Tuning a minibinder against a bacterial PDZ domain-containing protein

The target is a bacterial PDZ domain-containing protein, or possibly one domain of it: MDMFMGRVETEGEGTGIVIDDQGHILTNYHVISGAEVVSVYAEDGRERSARVIYGDPATDIAILEVEDTEGLVPLVLGDSDAMEVGDPVIAMGNALGLDETSPTVSVGIVSALDRTIETDQAVLEDLIQTDAAINAGNSGGPLLNAAGEVIGINTAIASGAENIGFSISINSVSEEIAQALSGVGVPFIGVTTIANSEELAARYRLATSEGLIVTSVLPTGPAVEAGVEAGDIILAVDGEEVSSIEQLDAAVETTGAGGTLTFTIQRGRSTGDLDVQVAER

The starting minibinder is: MTEEEEEKRKEEILQVLLRAGKRMAKNPNPKLRRQFAKYILHYMEEEGFSEERIEEFKEIFKR

Backbone model:
């Protein structure tokens, strides 16, 4: 049985896309956020435990890894920059229903390109607008061109009006995906951060405008095990003040898998240290 | 939606599916071709496409 997408089981609904022959599954961040356990079910009905190897709430992208690749068939990533308004698209999903062999399909056209949509959680950029039905069931699943290539990732958090759905253009996240995949075996801690600012501190009533705001913590991994939480502000790493994502990445790389980083964290009005053990992706 | 509007929409969808099927049938990966065809055929059955239209789609992959 050949399967190029699967149901991502968390507390919510969602679909994932098989993107290579090494067990990597592309999905939305919101499909897996807050989950303690992530599982993938394909049409063979087998439960595949998944670990989250990448997640970014700003782009609403996550990448999962499963060890059991038997029967999984990757879709080919296409060129979303080649799409034009009026081009046909096919949205697919495989969310849980009564019939696990009954994937969902919706068909439409590209209604608009390069859309930016502000939600309560994020500002999503580089969206493809379509009249194909996009809902929680096909969120994280593929938007395909007429050649069956992935040109977008369906996202339900931006989709709410009838006949107006959104997918994240695949080209807008292709470097992000490639970096995440090339990082297998690379030292990591499992956080996503943004640089803090006076604007962000005012908007969210933060105690400081400095450091890196933790926007997400992978549900499995070193950061969550160390007690890092979304909303924490990393002020320093191993006693050195940090103000850029590059500084954090360099510290993780230099320390290496098996080493320990000490984060100085602002959480609300309190400051404290957490020891984060660097792992291998 | 009226019944007439629904039938026009189905015909538009059919043309998209046939076009996608013809392109997918040329894809060198036989596993991908089979799975794509399976999903589309299931969708067409669930949406109540006629046997004639379903067979038309199937013919694309017999070559």

Every structure here, and every verdict on whether binding rises, falls or holds, is computed rather than measured.

Before R23→S/M24→L goes on the order sheet, does it hurt binding? Yes, predicted binding suffers. In the binder's first helix, R23 lies against target A146 and A147, and M24 against target G148. Shorter side chains may not reach this patch, but the variant cannot be placed reliably, so that is only an inference. The starting design remains the current lead.

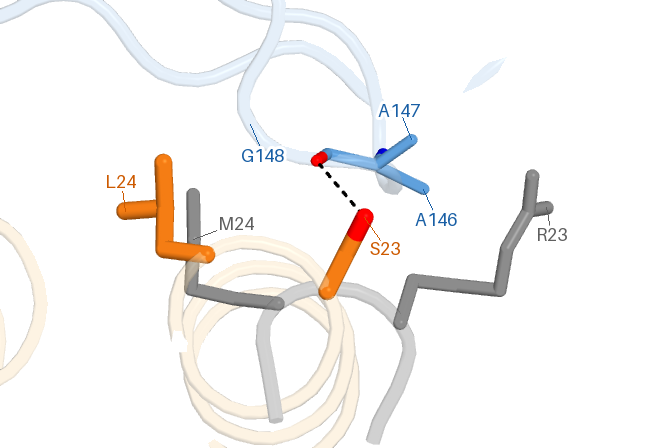
R23→S/M24→L beside target A146, A147 and G148, with old side chains gray, new ones orange and target residues blue. These views use one predicted model apiece and draw its polar contacts as dashes; some don't hold up in repeat predictions, and the text doesn't count them.

Does R9→Q weaken or strengthen the association? It is predicted to weaken it. R9, in the first helix, hydrogen-bonds to the backbone of V107 on a target strand. The shorter glutamine finds no lasting partner, a loss that apparently outweighs a new contact between binder L32 and target L75. R9 stays.

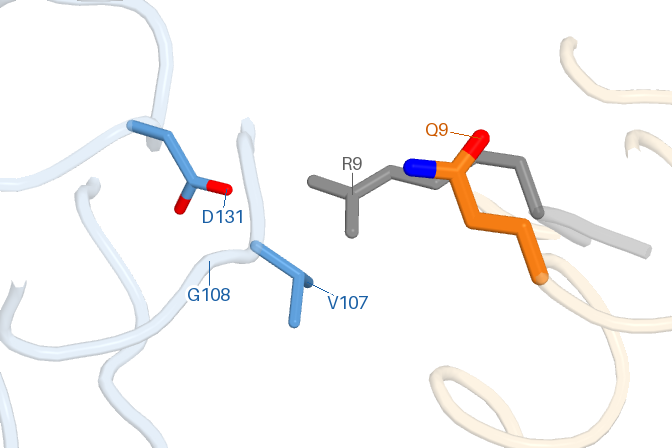
R9→Q near target V107, G108 and D131.

Is Q35→L/F36→Y harmful or helpful to the complex? Very helpful, by prediction. In the second helix, Q35 touches target F4 and hydrogen-bonds to target E43. Leucine gives up that bond but nestles among target loop residues D2, M3, F4 and V73. Next door, F36 meets target I90, M92 and L144, whereas tyrosine keeps only M92. Better nonpolar packing by leucine is a plausible cause, though neither mutation is tested alone. This variant becomes the current lead.

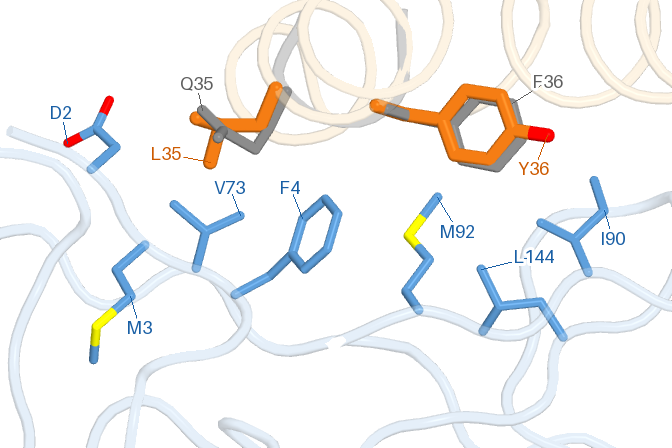
Q35→L/F36→Y among target D2, M3, F4, V73, I90, M92 and L144.

Is binding preserved, improved or reduced following V16→A/K22→E? Predicted binding is reduced, and the variant is dropped. In the first helix, V16 rests on target P88 and V107, a hydrophobic pair that the smaller alanine only grazes. Binder position 22 has no stable target contact with either charge, so lost packing is the likelier explanation.

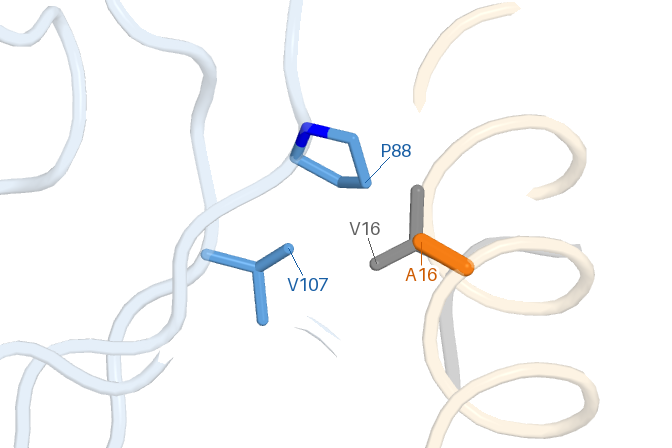
V16→A facing target P88 and V107.

Would ordering R9→Y/Y39→F cost any binding? Yes, modelled binding suffers badly. In the current lead, R9 bonds to the target's V107 backbone and forms a salt bridge with its D131, while tyrosine merely brushes V107. In the second helix, Y39 sits among target F4, M5, M92 and P103, and phenylalanine loses touch with P103. Either loss could matter, and neither mutation is kept.

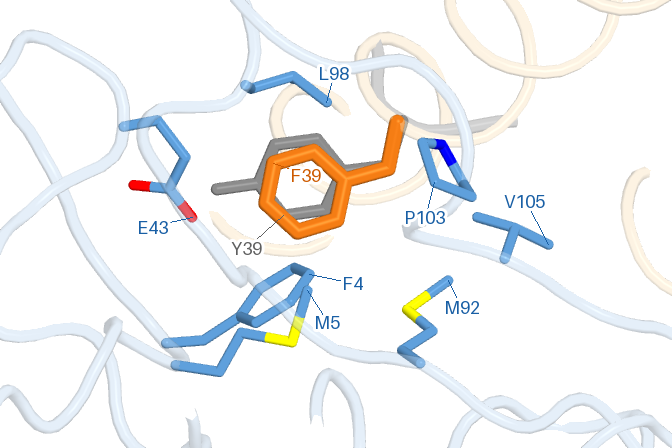
Y39→F among target F4, M5, E43, M92 and P103.

Does the V16→I/Y43→F variant weaken or strengthen the association? It strengthens it in the model. I16 still meets target P88 and V107, and F43, in the second helix, still meets target V105 and V107. With the partners unchanged, the gain may come from more hydrophobic side chains suiting these nonpolar strand residues, though the credit cannot be divided. Both mutations join the current lead.

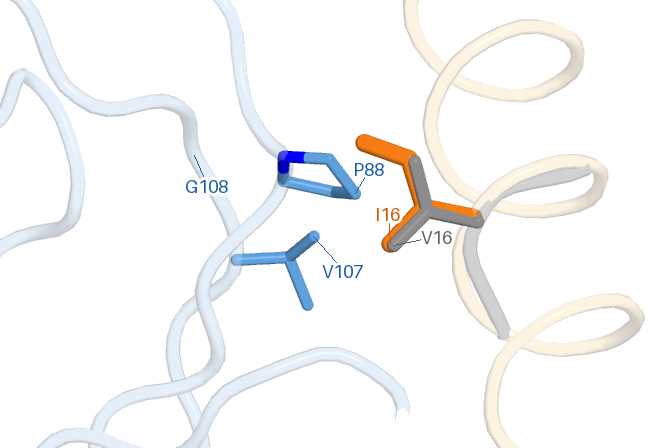
V16→I beside target P88, V107 and G108.

Is R23→K/L35→I harmful or helpful? Neither; it is predicted to be roughly neutral. Lysine keeps arginine's contacts with target A146 and A147, and isoleucine keeps leucine's with target D2, M3, F4 and V73. Similar chemistry seems to do a similar job. Binder Y39 also comes to touch target E43, with no evident net gain, and the current lead stands.

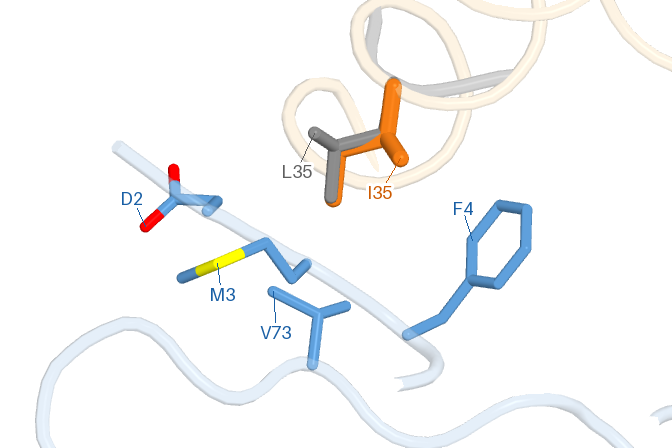
L35→I against target D2, M3, F4 and V73.

Is binding preserved, improved or reduced after K31→E/Y39→F? It is sharply reduced in the prediction. K31, in the second helix, touches target V73 and forms a salt bridge with target D2. Glutamate instead puts a negative charge beside that aspartate, where repulsion is likely. F39 keeps the tyrosine's packing partners, although its missing hydroxyl may also count. The variant is set aside.

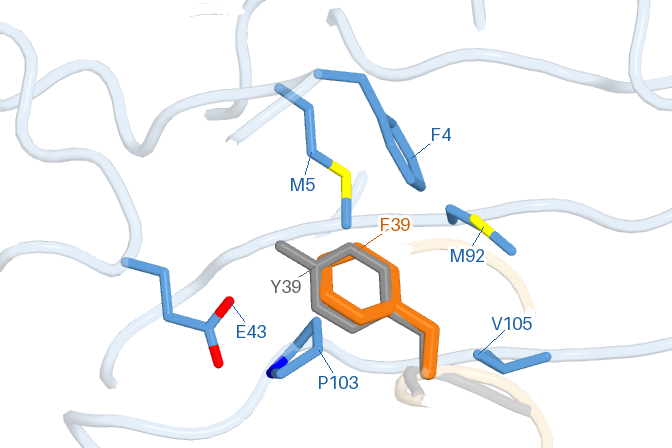
Y39→F with target F4, M5, E43, M92, P103 and V105.

Before I40→W/H42→R is ordered, does it hurt binding? Yes, computed binding falls steeply. In the second helix, I40 only skims target M92 and V105. Tryptophan engages target P88, V89, I90 and V107 instead, while the binder shifts and its Y39 loses target M5. Neither histidine nor arginine at binder position 42 holds a steady contact. The bulky ring may push the binder out of a better seat, and both mutations are discarded.

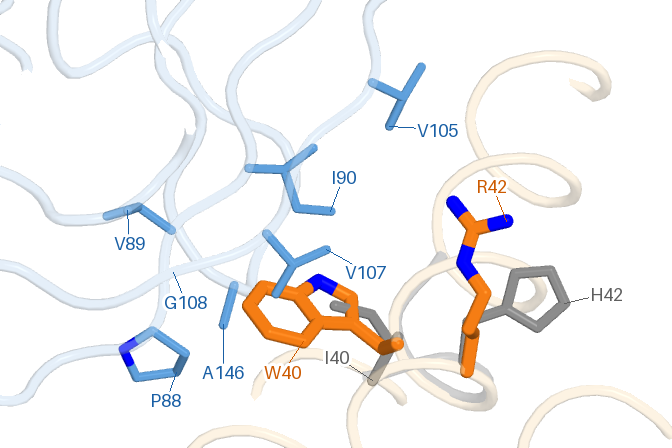
I40→W/H42→R near target P88, V89, I90 and V107, with the old binder laid onto the new pose.

Does Y39→R weaken or strengthen the association? It greatly weakens the predicted association. Arginine forms a salt bridge with target E43 and hydrogen bonds to target N94 and the G93 backbone, but abandons the ring's contacts with target F4, M5, M92 and P103. This lone mutation suggests that polar bonds cannot repay the loss of packing in a hydrophobic pocket. Y39 stays.

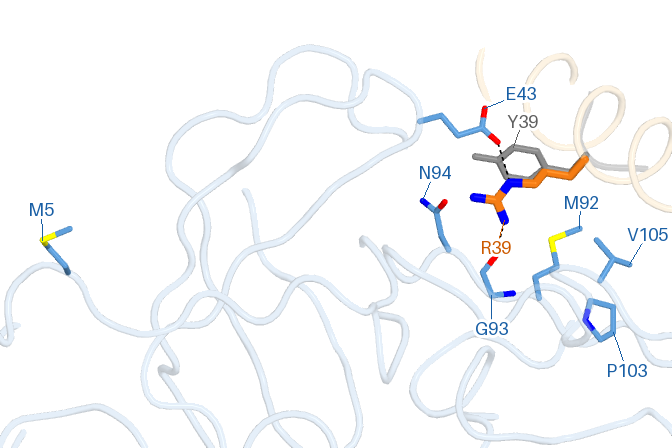
Y39→R near target M5, E43, M92, G93 and N94.

Is I16→V/Y39→E harmful or helpful to the complex? Harmful, the model predicts, so the current lead is unchanged. Valine retains target P88 and V107 and adds I90. Glutamate still touches target F4 and M5, but loses M92 and P103 and brings its charge close to target E43. Lost packing and repulsion probably contribute, though the contacts do not explain why the penalty is milder than with arginine.

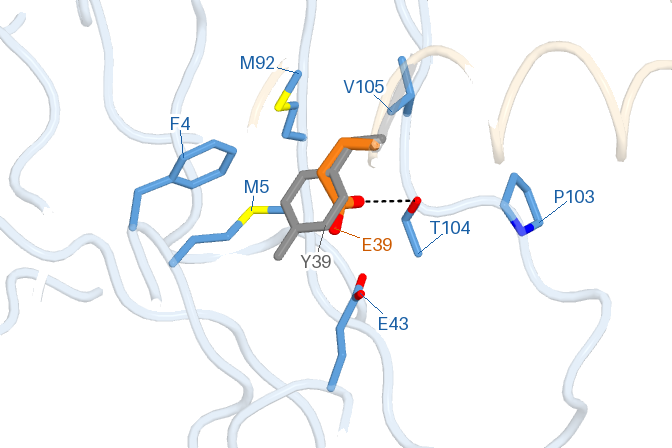
Y39→E near target F4, M5, E43, M92 and P103.

Is binding preserved, improved or reduced with R19→E/Y39→F? Expected binding is greatly reduced, and neither mutation carries forward. R19, in the first helix, makes only glancing contact with target P88 and A146, while Y39 occupies its pocket. The variant has no trustworthy bound structure, so contacts cannot show whether the reversed charge or the missing hydroxyl matters more.

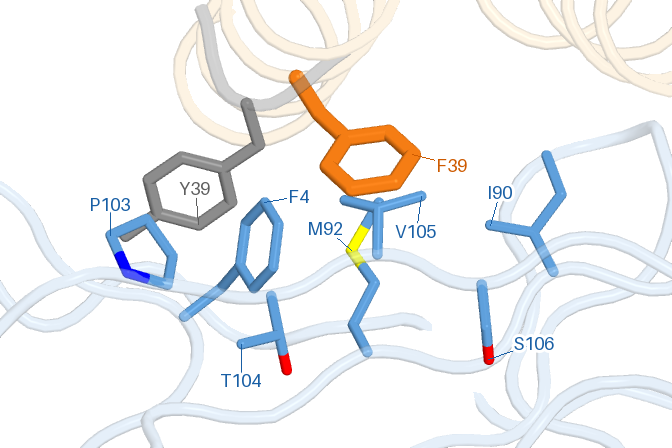
Y39→F near target F4, M92 and P103, with the variant laid onto the earlier design's pose.

Would putting L35→K/Y39→M on the order sheet hurt binding? Yes, predicted binding suffers severely. L35 and Y39 both touch target F4, within a largely nonpolar surface. Adding a charge at one and removing the ring at the other plausibly undermines that packing, but the variant's placement is too uncertain to say. The current lead holds.

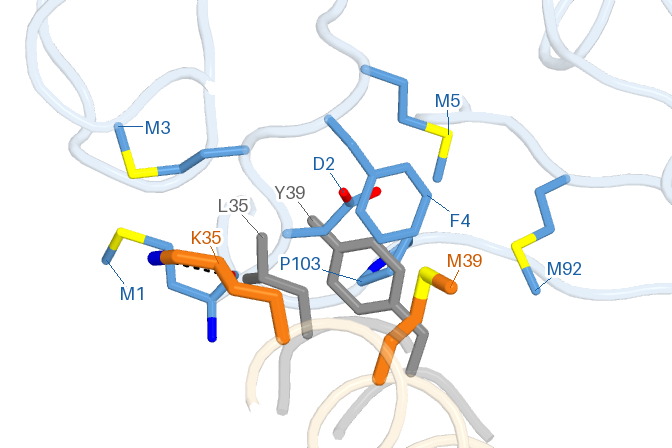
L35→K/Y39→M near target D2, M3, F4, M5, M92 and P103.

Does L32→R weaken or strengthen the association? It is predicted to strengthen it. In the second helix, L32 leans on target F4 and V73. Arginine gives up V73 but keeps F4 and hydrogen-bonds to the backbone of P74 in a target loop. Binder Y36 also trades target M92 for F4, L75 and a hydrogen bond to the G148 backbone. The gain may reflect both new bonds, and the mutation is kept.

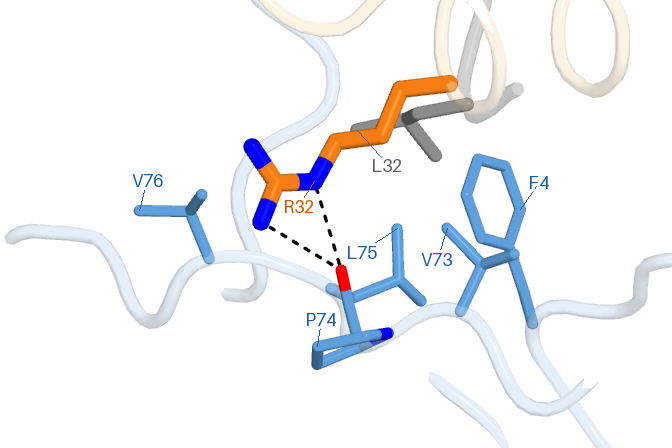
L32→R beside target F4, V73, P74, L75 and V76.

The best design overall carries V16→I/L32→R/Q35→L/F36→Y/Y43→F and is predicted to bind far better than the start: MTEEEEEKRKEEILQILLRAGKRMAKNPNPKRRRLYAKYILHFMEEEGFSEERIEEFKEIFKR

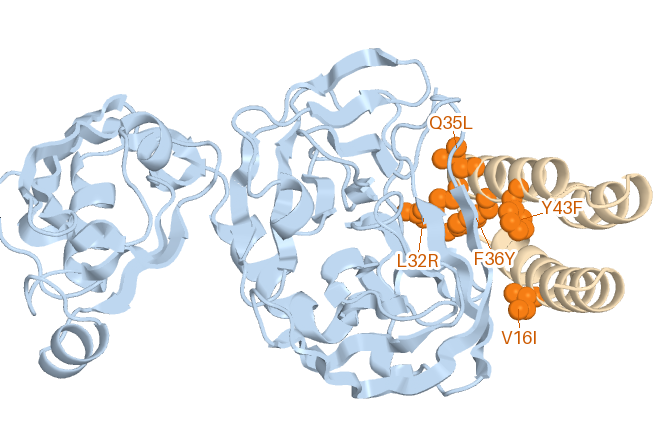
The final complex, with the target pale blue, the binder pale orange and side chains that differ from the start as orange spheres.

The predictions favor a binder that covers the target's hydrophobic surface and hydrogen-bonds to its exposed backbone. On the first helix, that means arginine at 9 to reach the target's V107 backbone, a substantial aliphatic residue at 16 against target P88 and V107, and probably long side chains at 23 and 24.

On the second helix, they favor arginine at 32 and tyrosine at 36 for backbone bonds, leucine or isoleucine at 35 against target F4, and phenylalanine at 43 over target V105 and V107. Binder K31 and R34 complement target D2, as K38 does target E43. Tyrosine is preferred at 39, where it fills the pocket and, in the final model, hydrogen-bonds to target E43. Every variant replacing it fares worse, although only arginine is tested alone. The predictions argue against charges in that pocket, acidic residues near target D2 or E43, shortening at binder positions 9 or 16, and probably great bulk at 40.